Biochemist: The target is the recombination enhancement RecA-dependent nuclease: MRKDEKEHIEKVVSLGCIVCSGWGIQDSPAEAHHIGNGTMGKKASNFEVIPLCPAHHRLGGYGVAVHAGRKAFESAYGTERELLEIVLEKINE

The starting binder is a nanobody: QLQLVESGGGLVQAGGSMRLSCAASRNIRSMVVGWHRQAPGKQRELVAKIFVRAPEYADSVKGRFTISRDNTKNTVYLQMNSLKVEDTAVYYCAAKPIGDGDYYWGQGTQVTVSS

Here is the predicted structure of the unmutated complex.
Amino acid sequence: MRKDEKEHIEKVVSLGCIVCSGWGIQDSPAEAHHIGNGTMGKKASNFEVIPLCPAHHRLGGYGVAVHAGRKAFESAYGTERELLEIVLEKINE
Amino acid sequence: QLQLVESGGGLVQAGGSMRLSCAASRNIRSMVVGWHRQAPGKQRELVAKIFVRAPEYADSVKGRFTISRDNTKNTVYLQMNSLKVEDTAVYYCAAKPIGDGDYYWGQGTQVTVSS
């Protein structure tokens, strides 16, 4: 991983979980979730990541974790693209 | 800096409706936005907040109040229906950036519900 990619991911993760933050929960430790780039076999970009806690990333159930069901997650919290735009706007302030 | 300016408050009869608006001085897409209220002699309380999806409401207003936002106009709304005398308060618009940071507050708009 290039240095600029690592620095970007660290900055994103430092925001804490974007879903928890939207519910007023501060400092929820986050993992980097690479947003989907479609079904055409394209690699996810290390610049297209959103910060999710383990529950919202992979460990929560359907409608909570993005890995348990992307469409259900997006219906509840916002599309991955919408959330990415918010993250990028925030870190580029 | 972010400035928030509320409008739409005033006097309304019990059972009536009122819509509050909050104009933000810049883009608020990355913020949790909401409405709080403070009645005389009481602490300020959350009324409604929204980030991207599903809003959260105080139990006392569920089913009667609806929060919405229009990010293209940098505006937050509170539609208040079936108003009760106990809804009388100063209503404040609030915005909080995701991550670390303090709330930004408007100056408030008085809502008075008469019987």

Where do they meet?

Structural biologist: On a mostly helical target surface, where Ile18, Trp23, Tyr77 and Ile86 lie near charged Glu82, Glu89 and Lys90. Every structure and binding effect here is computed, not measured. Numbering is sequential along each chain. Replaced residues are always the binder's, and those they touch are the target's.

Biochemist: With glutamine in place of Asn27 and histidine in place of Ile98, does the binder attach better?

Structural biologist: Asn27 hydrogen-bonds to Glu89, and Ile98 rests against Ile18, Ser21 and Lys90. Predicted attachment is far worse, with no reliable bound arrangement. Losing isoleucine's hydrophobic packing may matter, but either replacement could be responsible.

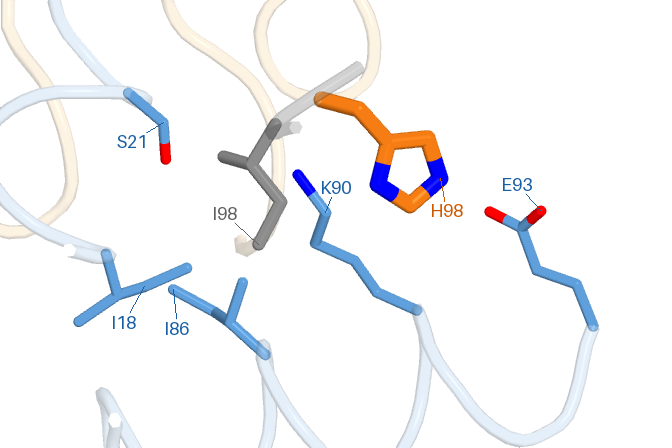
Histidine (orange) in place of Ile98 (gray), near target Ile18, Ser21 and Lys90 (blue). Each close-up shows one of several predicted models, with close polar atoms joined by dashes; a bond that most other predictions lack is treated as absent in the text.

Biochemist: Would lysine in place of Arg53 and leucine in place of Ala54 outcompete the starting design?

Structural biologist: Arg53 lies along Ala76, Tyr77 and Gly78 and forms a salt bridge with Glu82; Ala54 touches Trp23. This design is predicted to lose. Lys53 keeps only Gly78, and Leu54 gains Tyr77 while binder Val52 loses it, perhaps a poor trade.

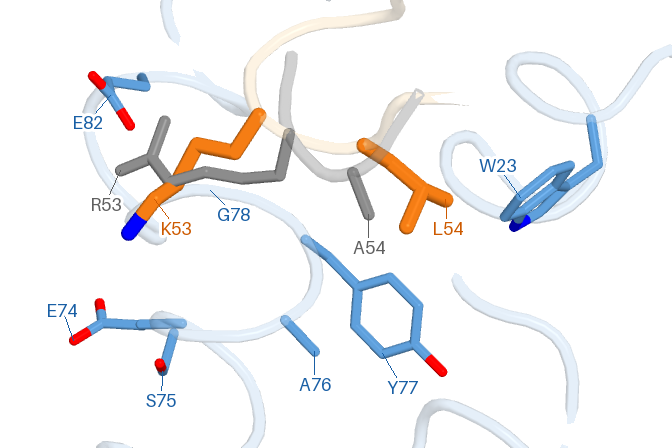
Lysine in place of Arg53 and leucine in place of Ala54, near target Trp23, Tyr77 and Glu82.

Biochemist: Which way does affinity shift with tyrosine in place of Ser30, methionine in place of Phe51 and alanine in place of Arg53?

Structural biologist: Ser30 only grazes the target, Phe51 covers Ile18, Gly22 and Ile86, and Arg53 pairs with Glu82. Predicted affinity drops sharply. No dependable complex emerges, possibly because two well-connected side chains go together.

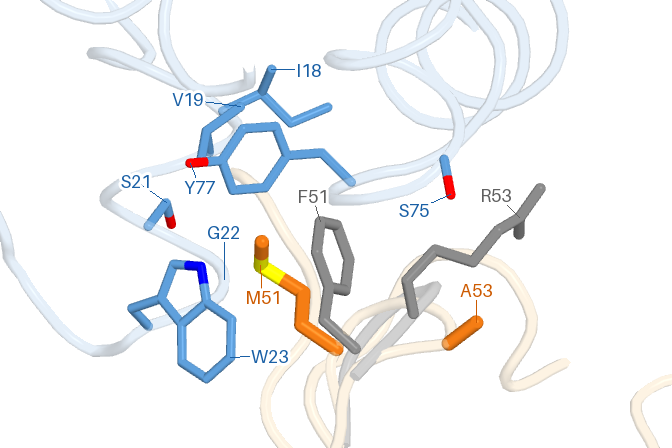
Alanine in place of Arg53 and methionine in place of Phe51, overlaid on the earlier pose near target Ile18, Gly22 and Tyr77.

Biochemist: What happens to engagement with tryptophan in place of Ser30, threonine in place of Val32 and phenylalanine in place of Arg53?

Structural biologist: Ser30 is peripheral, Val32 touches Gly22, and Arg53 has its salt bridge. Much weaker engagement is expected. The binder's placement is too uncertain for contacts to explain why.

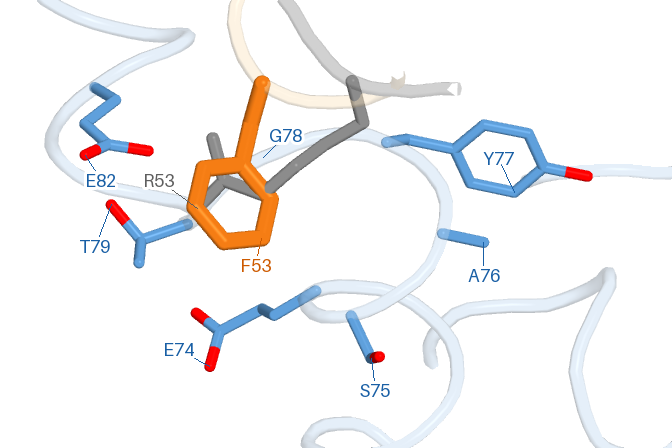
Phenylalanine in place of Arg53, near target Tyr77, Gly78 and Glu82.

Biochemist: Does it attach better with alanine in place of Val32 and tyrosine in place of Arg53?

Structural biologist: Those residues hold the same Gly22 and Glu82 contacts. No, it attaches less well in the model. Ala32 hardly reaches Gly22, and Tyr53 meets Gly78 and hydrogen-bonds to Glu82. A rigid ring may suit that spot less than a flexible, positive chain.

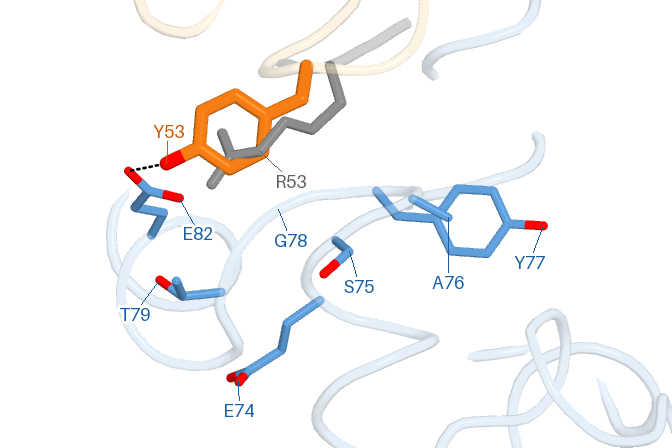
Tyrosine in place of Arg53, near target Gly78 and Glu82.

Biochemist: Would phenylalanine in place of Arg29, alanine in place of Val32 and leucine in place of Gly99 outcompete the start?

Structural biologist: Arg29 pairs with Glu85 and touches Ile86, Val32 meets Gly22, and Gly99's backbone hydrogen-bonds to Ser21. The designs look evenly matched in the prediction. Phe29 lies against Glu82, Glu85 and Ile86, and Leu99 reaches Leu15, Ile18, Ile86, Val87 and Lys90. Losses, including binder Phe51's contact with Ile86, may offset this. The start remains the current lead.

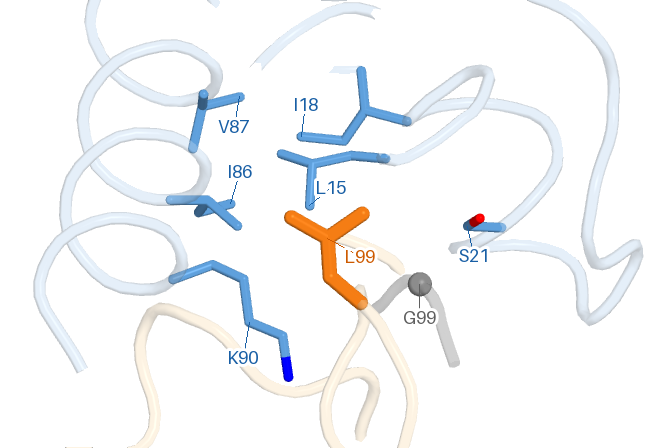
Leucine in place of Gly99, near target Leu15, Ile18 and Lys90.

Biochemist: Where does affinity go with phenylalanine in place of Arg29 and lysine in place of Arg53?

Structural biologist: The arginines form salt bridges with Glu85 and Glu82. Predicted affinity rises, making this the current lead. Phe29 rests on Glu82 and Ile86, and Lys53 on Gly78. Both bridges seem dispensable; aromatic packing may help, though neither replacement is tested alone.

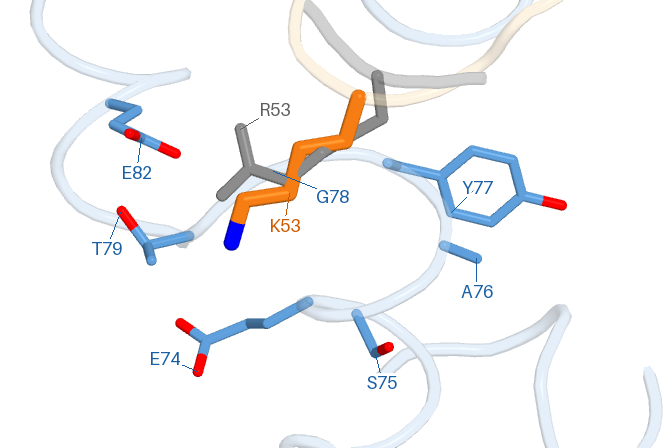
Lysine in place of Arg53, near target Gly78 and Glu82.

Biochemist: What does tryptophan in place of Gly99 do for engagement?

Structural biologist: In the current lead, Gly99 merely brushes Gln26. Stronger engagement is predicted, and the replacement is kept. Trp99 contacts Leu15, Ile18, Ile86, Val87 and Lys90, hydrogen-bonding to Ser21 and Leu15's backbone, while binder Asp100 gains a salt bridge with Lys90. The ring probably covers a hydrophobic patch that glycine cannot.

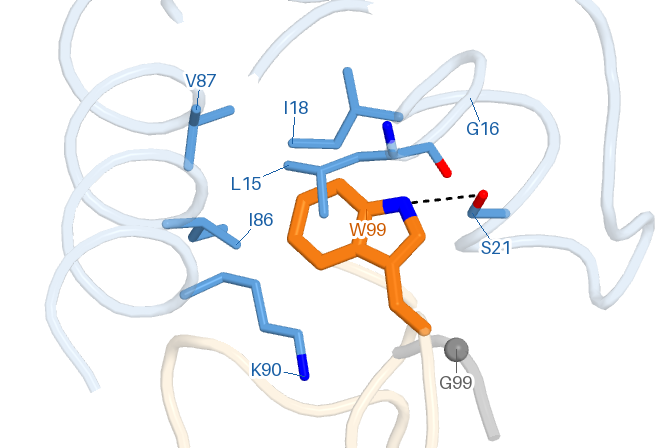
Tryptophan in place of Gly99, near target Leu15, Ile18, Ser21 and Lys90.

Biochemist: Is attachment better with tyrosine in place of Val32, asparagine in place of Phe51 and methionine in place of Val52?

Structural biologist: Val32 touches Gly22, Phe51 spans Ile18, Gly22 and Ile86, and Val52 meets Tyr77. No, computed attachment is far worse, with no trustworthy placement. Polar asparagine plausibly suits two isoleucines poorly, although the bulkier replacements could also interfere.

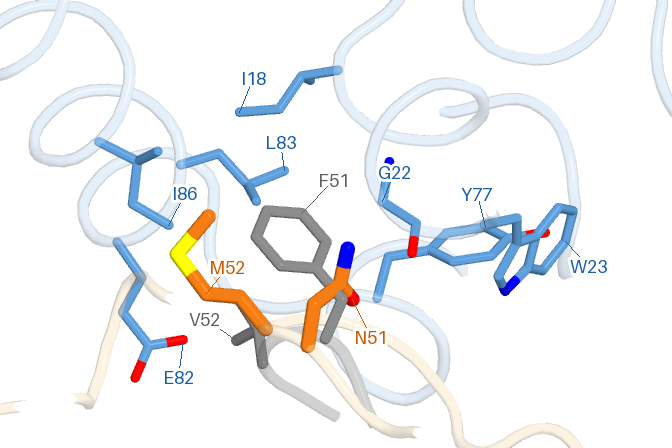
Methionine in place of Val52 and asparagine in place of Phe51, overlaid on the earlier pose near target Ile18, Tyr77 and Ile86.

Biochemist: Would methionine in place of Ala54, alanine in place of Glu56 and phenylalanine in place of Trp99 outcompete the current lead?

Structural biologist: Ala54 touches Tyr77, Glu56 grazes Trp23, and Trp99 covers the Leu15 patch. Yes, the prediction suggests so, and all three carry forward. Met54 spans Val19, Gly22, Trp23 and Tyr77, Ala56 settles against Trp23, and Phe99 retains Leu15, Ile18, Ser21 and Lys90. Better packing around Trp23 may outweigh the contacts lost, but the credit cannot be divided.

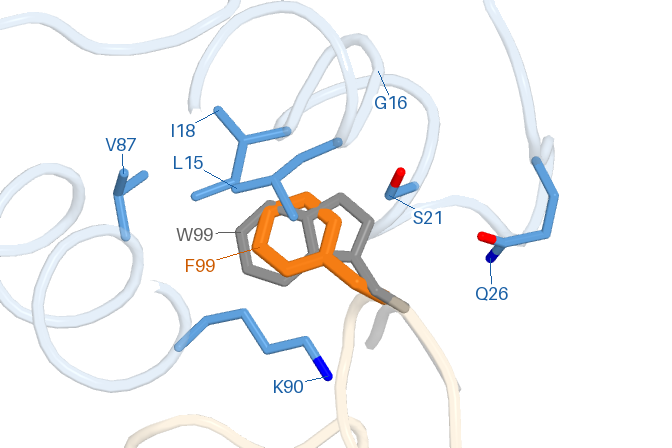
Phenylalanine in place of Trp99, near target Leu15, Ile18, Ser21 and Lys90.

Biochemist: How does affinity move with leucine in place of Val52, leucine in place of Met54 and valine in place of Ala56?

Structural biologist: Val52 now only skims the target, Met54 reaches from Val19 to Tyr77, and Ala56 touches Trp23. Modelled affinity falls. Leu52 gains Gly78, Leu83 and Ile86, but Leu54 keeps only Trp23, which Val56 scarcely reaches. Binder Lys53 also loses its hydrogen bond to Glu74's backbone, suggesting that the loop shifts.

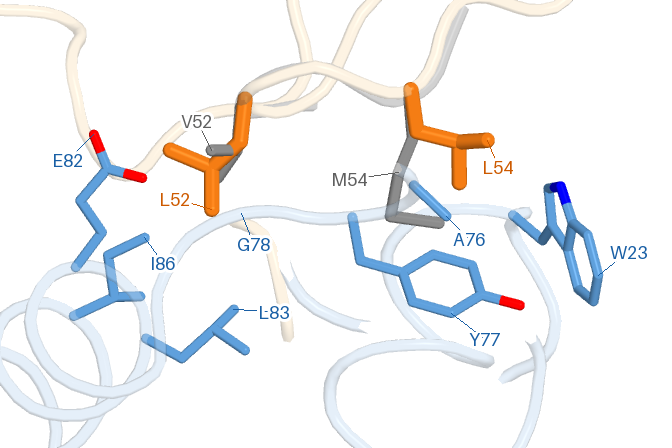
Leucines in place of Met54 and Val52, near target Trp23, Leu83 and Ile86.

Biochemist: How does engagement respond to tyrosine in place of Lys53, isoleucine in place of Met54 and valine in place of Ala56?

Structural biologist: Lys53 bonds to Glu74's backbone and lies on Tyr77 and Gly78; Met54 and Ala56 share Trp23. Engagement is predicted to be much weaker. Tyr53 hydrogen-bonds to Glu82 instead, Ile54 misses Val19 and Gly22, and Val56 makes no lasting contact. Branched isoleucine probably lacks methionine's reach.

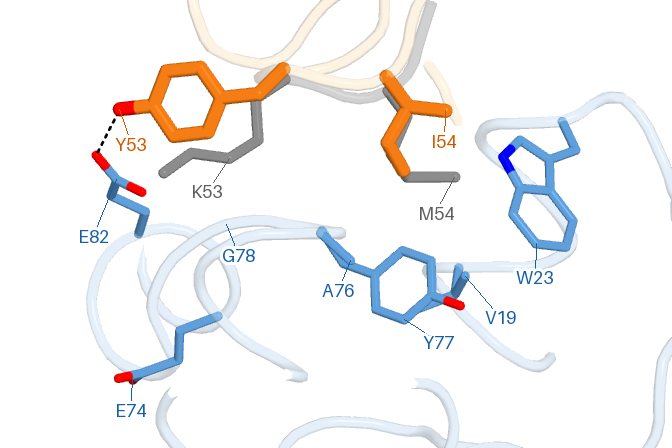
Tyrosine in place of Lys53 and isoleucine in place of Met54, near target Val19, Trp23 and Glu82.

Biochemist: Does it attach better with only tyrosine in place of Lys53?

Structural biologist: Lysine again starts against Glu74, Tyr77 and Gly78. No, predicted attachment is worse. Tyr53 keeps Gly78 and bonds to Glu82, apparently insufficient compensation. The loss is smaller than before, so the replacements at 54 and 56 probably add a cost between them.

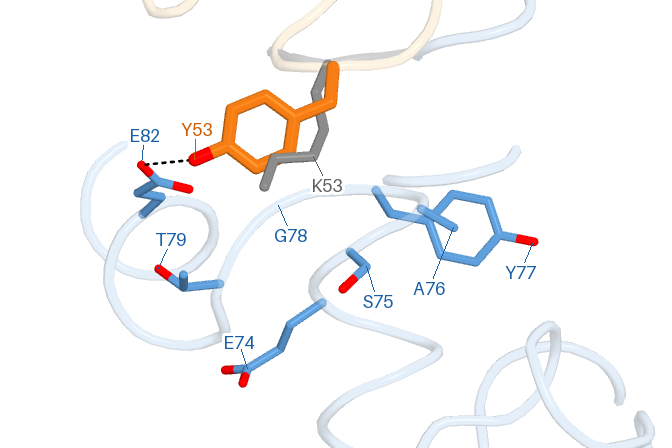
Tyrosine in place of Lys53, near target Glu74, Gly78 and Glu82.

Biochemist: Would histidine in place of Val52 outcompete the current lead?

Structural biologist: Val52 lightly brushes Tyr77, Gly78, Glu82, Leu83 and Ile86. This design is expected to lose heavily. His52 hydrogen-bonds to Glu82, but binder Lys53 loses its Glu74 bond and binder Met54 loses Val19. The larger ring may displace its neighbors.

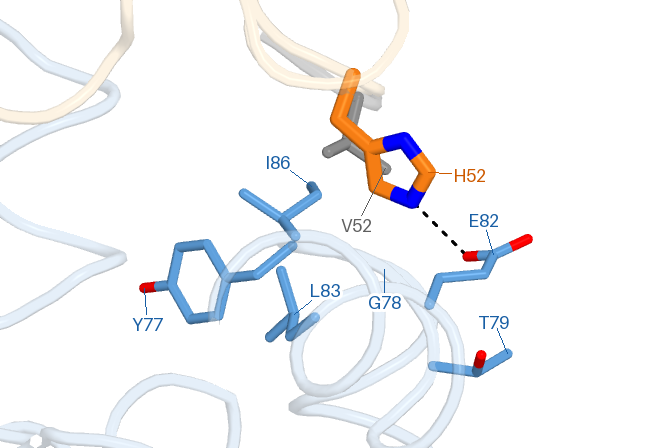
Histidine in place of Val52, near target Tyr77, Glu82 and Leu83.

Biochemist: Which direction does affinity take with alanine in place of Val32, isoleucine in place of Pro55 and arginine in place of Lys96?

Structural biologist: The old residues only graze Gly22, Trp23 and Gln26, respectively. Computed affinity rises, and all three are kept. Ala32 and Ile55 remain marginal, but Arg96 hydrogen-bonds to Ser21's backbone. Binder Phe99's backbone also bonds to Ser21, and binder Lys53 trades Glu74 for a backbone bond with Tyr77. These bonds may explain the gain, though no replacement is isolated.

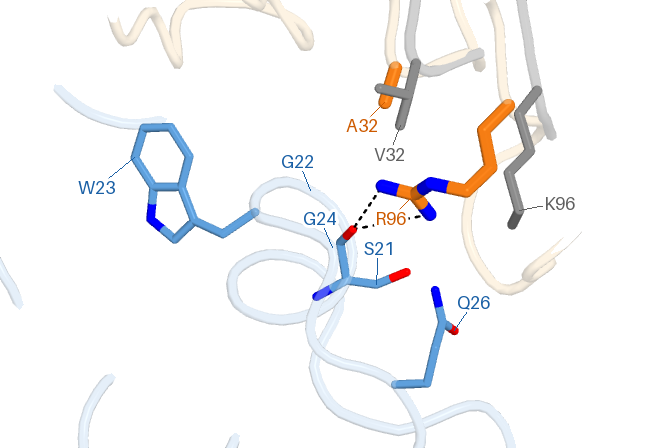
Arginine in place of Lys96 and alanine in place of Val32, near target Ser21, Gly22 and Gln26.

Biochemist: What follows for engagement from proline in place of Val52, phenylalanine in place of Met54 and threonine in place of Ile98?

Structural biologist: Val52 now touches Tyr77 and Glu82, Met54 keeps its broad span, and Ile98 meets Ser21. Modelled engagement is much weaker. Pro52 moves to Leu83 and Thr98 to Ile86; Phe54 gains a backbone bond with Ala76 but loses Val19 and Gly22. Proline's rigidity and the lost packing could both contribute.

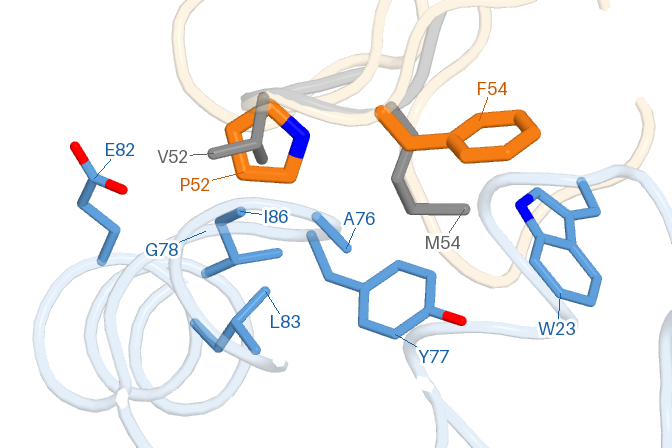
Phenylalanine in place of Met54 and proline in place of Val52, near target Trp23, Tyr77 and Leu83.

Biochemist: Which design is best overall?

Structural biologist: The one carrying Phe29, Ala32, Lys53, Met54, Ile55, Ala56, Arg96 and Phe99. It has a confidently modelled interface and is predicted to bind far better than the start: QLQLVESGGGLVQAGGSMRLSCAASRNIFSMAVGWHRQAPGKQRELVAKIFVKMIAYADSVKGRFTISRDNTKNTVYLQMNSLKVEDTAVYYCAARPIFDGDYYWGQGTQVTVSS

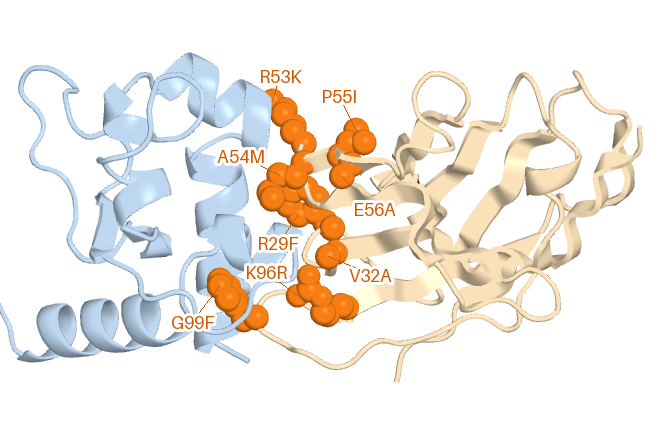
The final complex, with the target pale blue, the binder pale orange and side chains that differ from the start as orange spheres.

Biochemist: So what does this target want from a binder?

Structural biologist: The predictions favor hydrophobic coverage edged with hydrogen bonds. That means an aromatic ring at binder position 99 against target Leu15 and Ile18, binder Phe29 and Phe51 against target Ile86, and flexible methionine at 54 across target Val19, Gly22, Trp23 and Tyr77. They also favor compact valine at 52, lysine at 53 beside target Tyr77, and arginine at 96 and isoleucine at 98 by target Ser21.

They disfavor histidine at 52 and tyrosine at 53, where a new hydrogen bond comes at the expense of existing contacts. Designs replacing binder Phe51, Met54 or Ile98 also fare worse, though always with other replacements alongside.